# Designing a minibinder against a PucR helix-turn-helix protein

The target was a PucR C-terminal helix-turn-helix domain-containing protein from Actinomycetes.

Target sequence: MLSMGISTVAKGACELPRAYQEARAALDLVPSGGGVAALPRLSPFDYLALHADDLARQLVDPRVRKLLEEDRRRGDTLAATIRAFVEADLNLRLAADRLRVHHNTAHYRLRRIEERSGRNPRRIADLLELLVALAIRDGAGEGGAGQ

Starting binder, 94 residues: MSEDEELEEFIERWLRKILKDDGPEFNTESLASYEEQIKTAARLARELFKEADSDEYDEYDYTVLAFRFETEDGDEPDYGFVPIRRRRKKKKKR

Modelled complex:
């Protein structure tokens, strides 16, 4: 199983000893199932997703899992759109600007997500399902246990 | 080549070097099973560097990846570090 921890950005070589300590501390938070943690980005949400057990993985909607697996092979375009949408507080125009795509493209991607997964990203409950599934995918990776 | 792809290749090359030193059967197939973790690490590192660009020092920025390989039998894990360096453009404002 491969686990990785990531430090904050160190400004110059004199900060490297601290960056090594941070990376090791982040790594120590990764459970034995493997995964990736960046200490400055590790929210309670991400921590819980990183520690998702087999039952939590089974509870992910199969259509959402399939959508996200296919998106990964296609460059994570839909995942990036979901993240930008959340970061923009559900403002699709702002999300499109941050993604550097036209508003129509961002709108089309949200429609594709709903068509393929049955989850409407504009509904909070559905968006939570998408976010949990995405966090579980990213935290656990695809080691021998699969995801 | 995008910055994400450069980081992925750098991390993958580093891991191959370490794994070939310690693992008799470990090869490119085994690293394919870690592809998602490598991609995630590369994305996070890139995002962290992007957030740091506003500091505008004219020296290098660094981030460090620590990694751990665990065996199924619970032997002591193998550990390593991959320091990633990015040159900043000279951009003093202060």
């Amino acid at each position: 199983m491969l686990s990785m921890g990531i430090s904050t950005v160190a400004k110059g070589a004199c900060e490297l000893p601290r960056a090594y300590q941070e990376a090791r501390a982040a790594l120590d938070l990764v459970p034995s199932g493997g995964g990736v943690a960046a200490l400055p980005r590790l929210s309670p949400f991400d921590y819980l997703a990183l520690h998702a057990d087999d039952l939590a993985r089974q509870l992910v909607d199969p259509r959402v899992r399939k959508l996200l697996e296919e998106d990964r092979r296609r460059g994570d375009t839909l995942a990036a759109t979901i993240r930008a949408f959340v970061e923009a507080d559900l403002n699709l125009r702002l999300a499109a600007d941050r993604l550097r795509v036209h508003h129509n493209t961002a709108h089309y991607r949200l429609r594709r997500i709903e068509e393929r997964s049955g989850r409407n990203p504009r509904r909070i409950a559905d968006l939570l399902e998408l976010l949990v599934a995405l966090a579980i995918r990213d935290g656990a990776g695809e080691g021998g246990a699969g995801q | 080549m995008s910055e994400d792809e450069e980081l992925e290749e750098f991390i993958e090359r580093w891991l191959r070097k370490i794994l070939k030193d310690d693992g008799p059967e470990f090869n490119t197939e085994s690293l394919a099973s870690y592809e998602e973790q490598i991609k995630t690490a590369a994305r996070l590192a890139r995002e962290l560097f992007k957030e740091a660009d506003s500091d505008e020092y004219d020296e290098y920025d660094y981030t460090v990846l620590a990694f751990r390989f665990e065996t199924e039998d619970g032997d002591e894990p193998d550990y390593g570090f991959v320091p990633i360096r990015r040159r900043r453009k000279k951009k003093k404002k202060r």

The site centered on the target's N-terminal strand (L2 to I6), the following loop and the helix bearing Y20, A23, R24 and L27. The binder's first strand paired with that N-terminal stretch, while its second helix reached across target V36 to R41. All structures were predicted, and every outcome rests on their computed interface scores rather than on measurements.

Below, "the parent sequence" means the best design at that point. Residues belong to the binder unless marked as the target's.

## 1. R43->K/F69->W

This variant scored about level with the parent sequence. Position 43, in helix 2, had no steady target contact as either residue. On strand 1, tryptophan lay against target L2 just as phenylalanine had, so the larger ring found no new partner.

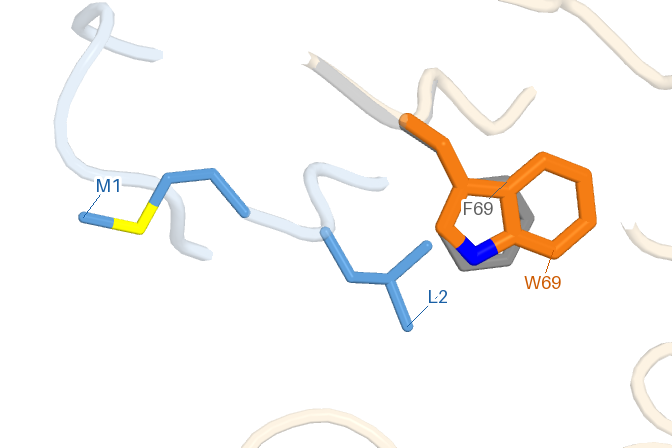
F69->W beside target M1 and L2, with the old side chain in gray, the new one in orange and target residues in blue. Each close-up shows one of several predicted models, with close polar atoms joined by dashes; a bond that most other predictions lack is treated as absent in the text.

## 2. Q37->S/V64->T

The pair was predicted to impair binding. S37, in helix 2, stayed against target L2 and added a hydrogen bond to its backbone. T64 kept valine's strand pairing with target S7 and its contacts with target A19, Y20 and A23. Lost contacts therefore did not explain the drop, though threonine's hydroxyl may have been costly to bury in that mostly nonpolar patch.

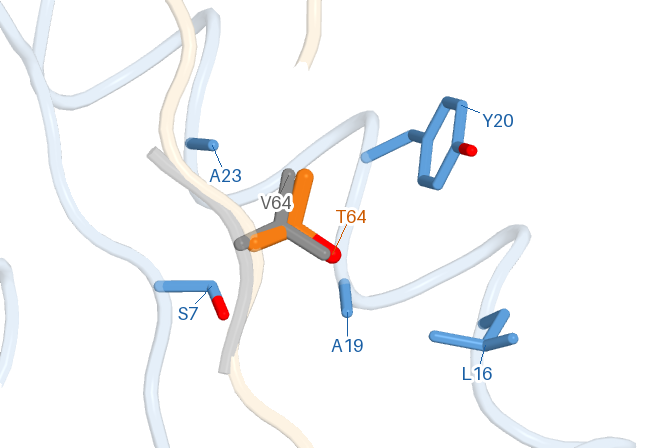
V64->T with target S7, L16, A19, Y20 and A23.

## 3. E47->K/F49->N

These helix 2 mutations scored below the parent sequence. Lysine gave up the salt bridge from E47 to target R41, and asparagine lost the ring's contact with target V9. The binder also shifted, losing packing from T40, L44 and A52, although L65 reached target M4. Either mutation could have loosened the helix's hold.

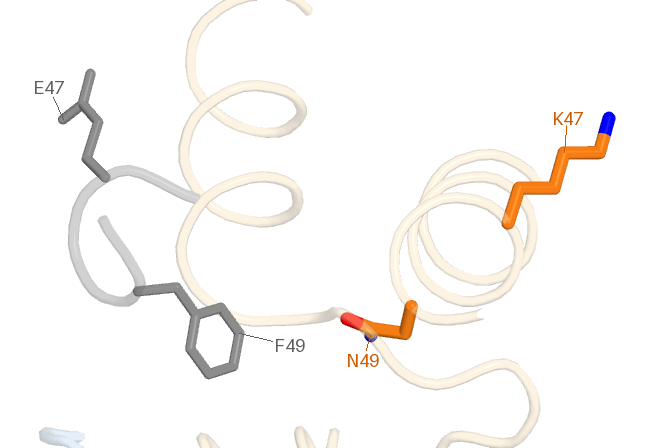
F49->N and E47->K, with the old binder laid onto the new pose and no target residue near enough to draw.

## 4. R68->F/Y79->L

Predicted binding was impaired, and the binder could no longer be placed reliably. R68 had paired with target S3 and hydrogen-bonded to its side chain and to the backbone of target L27 and V30. Phenylalanine's ring cannot donate such bonds. Y79, on strand 2, had covered target R24 and L27, so its replacement may also have contributed.

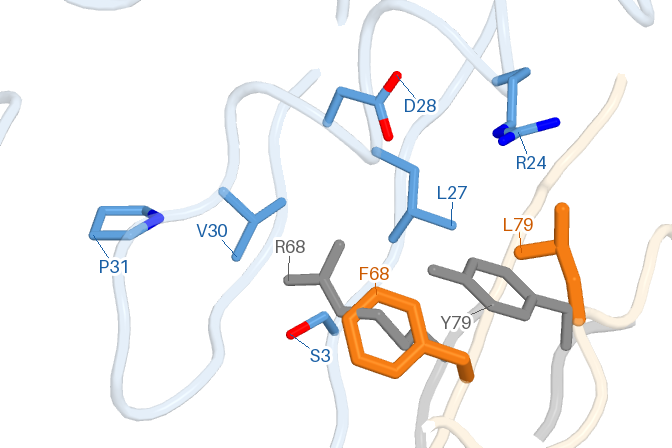
R68->F and Y79->L with target S3, R24, L27, D28 and V30.

## 5. L15->S/D55->L

The variant scored below the parent sequence, with no dependable binding arrangement. L15 in helix 1 had only grazed target L2, and D55 in a loop had no steady contact. Those contacts explained little, but a serine in place of a helical leucine might have weakened the binder's own core.

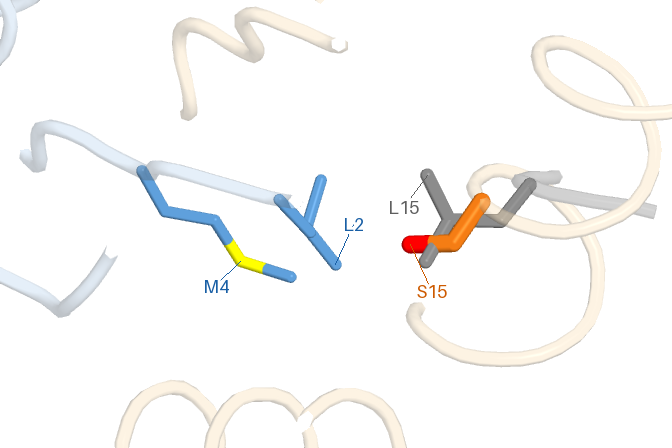
L15->S near target L2 and M4.

## 6. Q37->I/F67->M

Together these were predicted to improve binding, and both were carried forward. Glutamine had touched only target L2, whereas isoleucine reached target L2, M4 and V36, a nonpolar cluster well suited to a branched hydrocarbon. On strand 1, M67 kept phenylalanine's contacts with target L2 and M4, and elsewhere D58 met target G12. The wider packing at 37 was a plausible cause, though it was not tested alone.

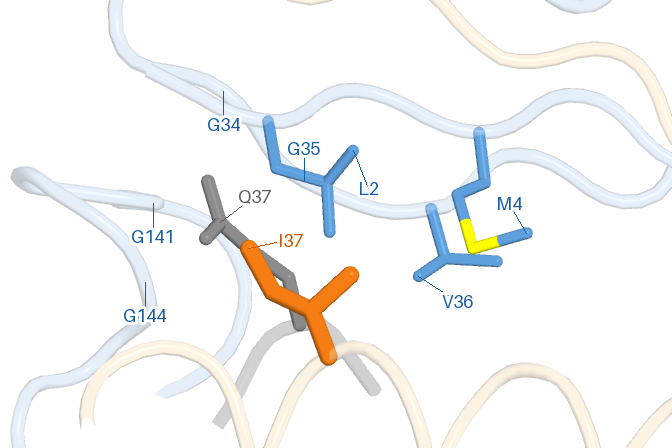
Q37->I with target L2, M4, G35 and V36.

## 7. W14->Q/S33->R/D61->L

This trio scored above the parent sequence and replaced it. In the loop before strand 1, leucine kept aspartate's contact with target V9 and added target K11, plausibly because a nonpolar side chain suits valine and lysine's hydrocarbon stem. Position 14 stayed off the target, and R33 merely brushed target E142. L65 gained target M4, while M67 and F69 lost target L2 and D58 lost target G12. Credit could not be assigned to one mutation.

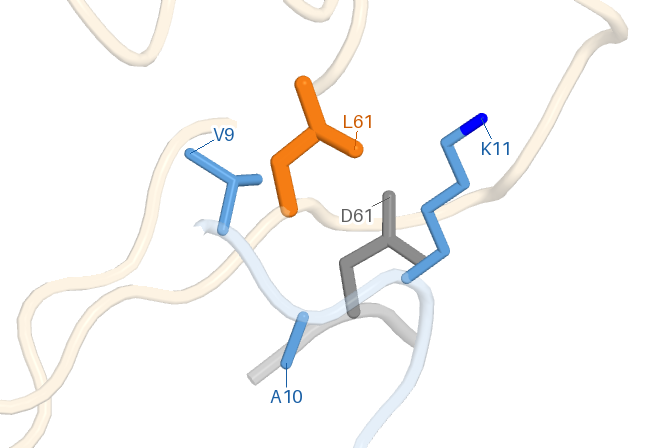
D61->L with target V9, A10 and K11.

## 8. I11->F/I37->M

Here the score fell below the parent's. I11 in helix 1 had rested on target M4, but phenylalanine made no steady contact. M37 kept isoleucine's partners and added target S3, while nearby A41 lost target V36. The larger side chains may have disturbed the fit, and a new salt bridge from R68 to target D28 did not rescue it.

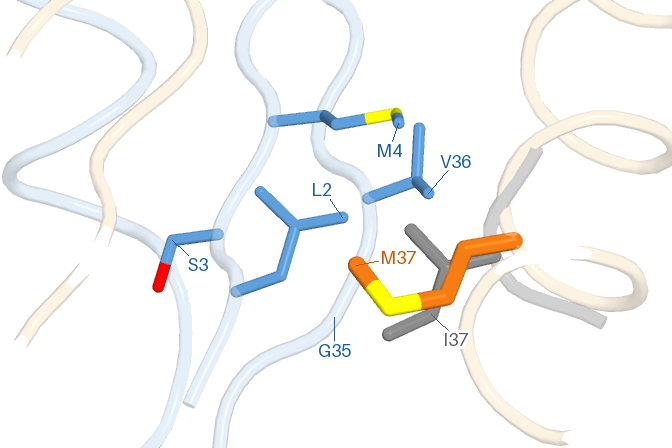
I37->M with target L2, S3, M4, G35 and V36.

## 9. R33->E/F69->L/Y79->E

Predicted binding was essentially unchanged, so the parent sequence stayed. E33 had no steady contact, L69 reached target L2, and E79 traded packing on target L27 for a salt bridge with target R24. R68 gained a salt bridge to target D28 but lost hydrogen bonds to target S3 and L27. Gains and losses may have cancelled.

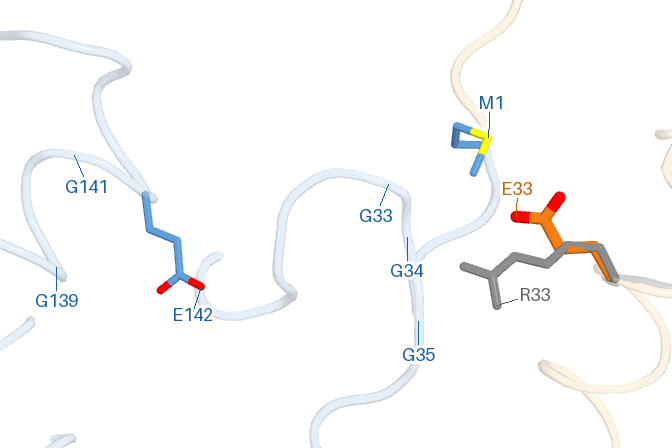
R33->E near target M1, G33 to G35 and E142.

## 10. Y60->L/V64->A/Y79->W

This variant scored far below the parent sequence. With leucine at loop position 60, the backbone hydrogen bond to target G12 disappeared. A64 kept its strand pairing but no longer reached target A23, and W79 lay on target R24 instead of L27. Helix 1 contacts also changed, and R68 lost a hydrogen bond to target S3. Both replacements of V64 had now appeared in poorer variants, suggesting, without isolating it, a preference for valine's nonpolar bulk.

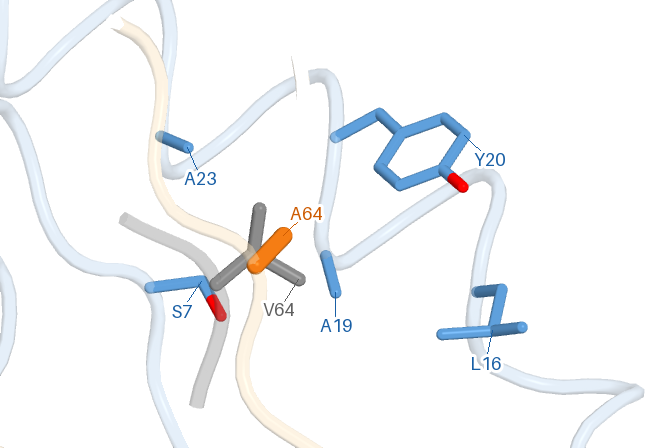
V64->A with target S7, L16, A19, Y20 and A23.

## 11. Y34->D/F81->D

Swapping these two rings for aspartates left the score roughly unchanged, and neither mutation was kept. D34, in helix 2, stayed against target L2 and hydrogen-bonded to its backbone. D81, on strand 2, retained target Y20 but lost target R24. New contacts from L15 and A41 to target M4 may have helped offset the losses.

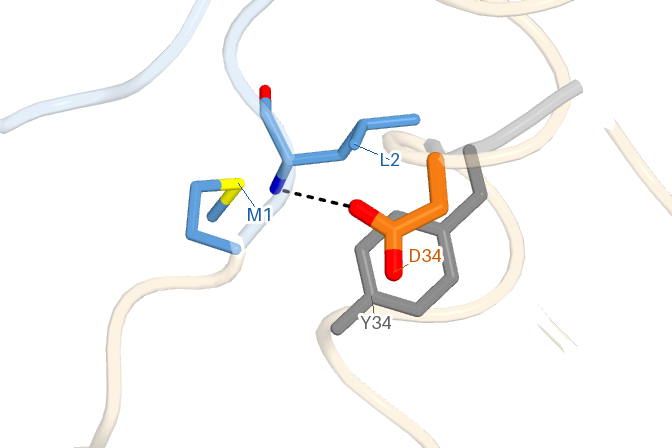
Y34->D beside target M1 and L2.

## 12. E36->R/Y60->T

The variant roughly tied with the parent sequence, which was retained. In helix 2, R36 replaced a salt bridge to target R72 with a close pairing of like charges, apparently at little cost. T60 preserved the backbone hydrogen bond to target G12, so that bond did not require tyrosine.

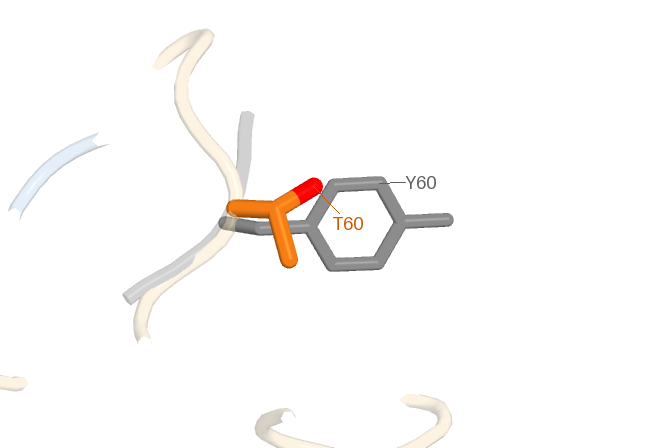
Y60->T, with no target residue near enough to draw.

## 13. P24->E/I84->E

These two glutamates were predicted to impair binding. Neither the loop position 24 nor the strand 2 position 84 steadily touched the target, before or after. Yet Y62 lost target A13, and R68 lost side-chain contacts with target S3, settling near the target's like-charged R24 and acidic D28. The effect was presumably indirect, perhaps through the binder's fold.

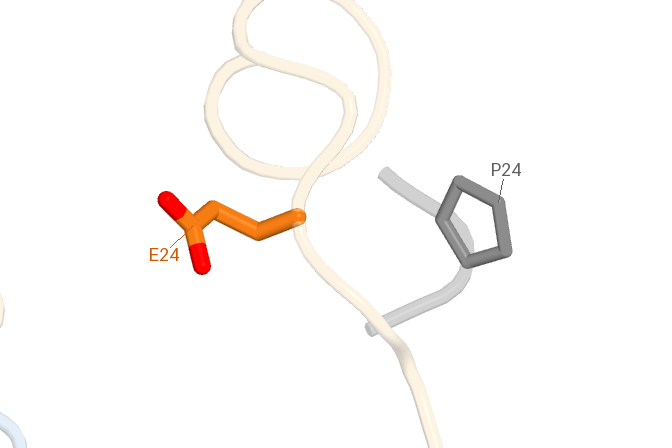
P24->E, with the old binder laid onto the new pose and no target residue near enough to draw.

## 14. R33->E/F69->Y

No clear change in predicted binding followed, and the parent sequence stood. E33 exchanged a glancing contact with target E142 for one with target M1. Y69 only skimmed target M1, as phenylalanine had. Both positions seemed peripheral.

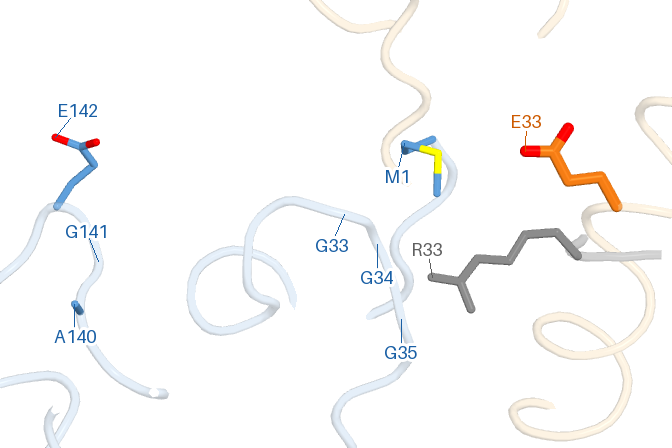
R33->E near target M1, G33 to G35 and E142.

## 15. R33->L/L44->A/L48->F

This combination scored far below the parent sequence and yielded no trustworthy pose. L44 had packed against target I6 and A38, and L48 against target P40. Alanine could have left a cavity, and phenylalanine could have crowded its neighbors. Position 33 had tolerated other changes, making the two leucine replacements the likelier causes.

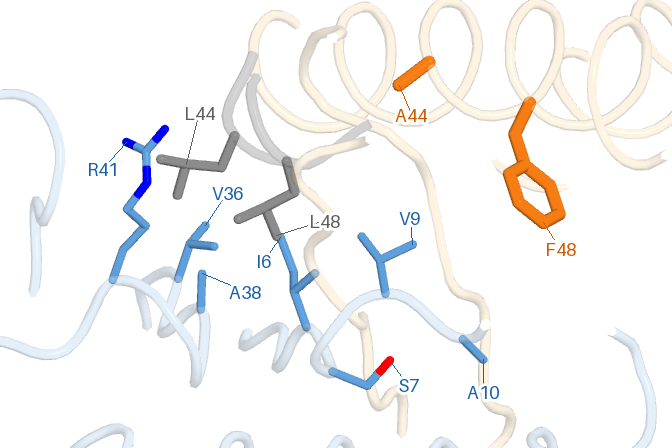
L48->F and L44->A, with the variant laid onto the earlier pose, near target I6, V9, V36, A38 and R41.

## 16. T63->V/F69->Y

This pair was predicted to improve binding and was adopted. On strand 1, threonine had hydrogen-bonded to target S7, whereas the similarly shaped valine packed against target V9, a contact F49 lost. Y69 lightly touched target M1 and L2, and helix 1 rearranged so that L15 met target M4 and L19 met target L2. Since F69->Y had appeared in a neutral variant, nonpolar packing at 63 was the likelier explanation.

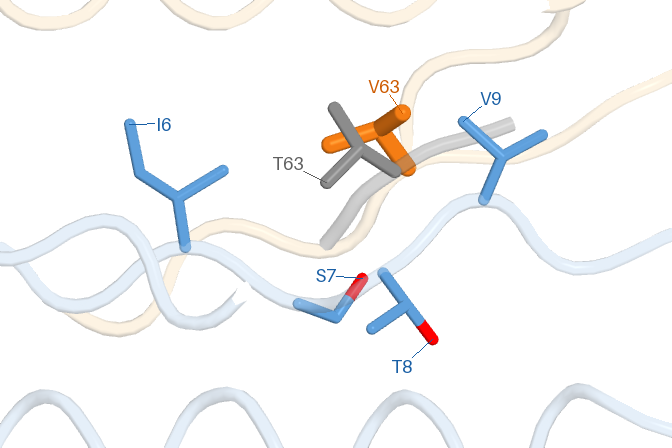
T63->V with target I6, S7, T8 and V9.

## What this target wants from a binder

The best design was variant 16, which scored far above the start and had a confidently predicted interface. It carried W14->Q/S33->R/Q37->I/D61->L/T63->V/F67->M/F69->Y.

Final sequence: MSEDEELEEFIERQLRKILKDDGPEFNTESLARYEEIIKTAARLARELFKEADSDEYDEYLYVVLAMRYETEDGDEPDYGFVPIRRRRKKKKKR

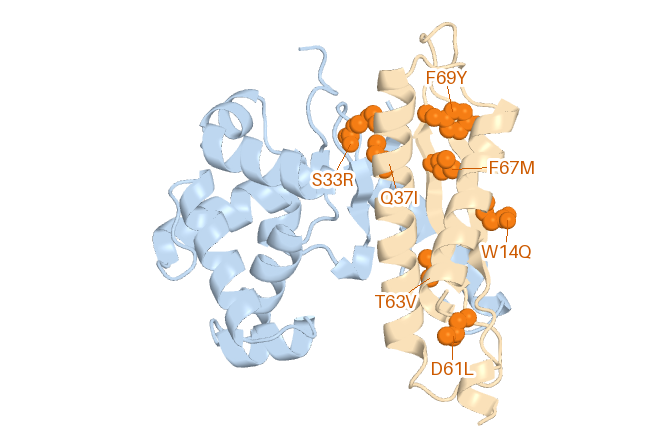
The whole final complex, with the target in pale blue, the binder in pale orange and side chains that differ from the start as orange spheres.

The predictions favored a strand paired along the target's N-terminus, with backbone hydrogen bonds from Y62, V64, A66 and R68, extended by position 60. Around it they favored medium-sized nonpolar side chains: I37 and M67 at target L2 and M4, L61 and V63 at target V9, V64 against the target helix, and L44 and L48 at target I6 and P40. Polar support came from R68 at target S3 and from the acidic E47 and E51 at target R41.

Positions 33, 34, 36, 43, 69 and 81 looked tolerant. Mutations always came in groups, so the warnings are inferences: avoid shrinking V64 or making it polar, resizing L44 and L48, reversing the charge at 47, or removing R68's hydrogen-bonding group. Even residues with little or no target contact, such as L15, P24 and I84, deserve caution, because variants that changed them were predicted to bind less well.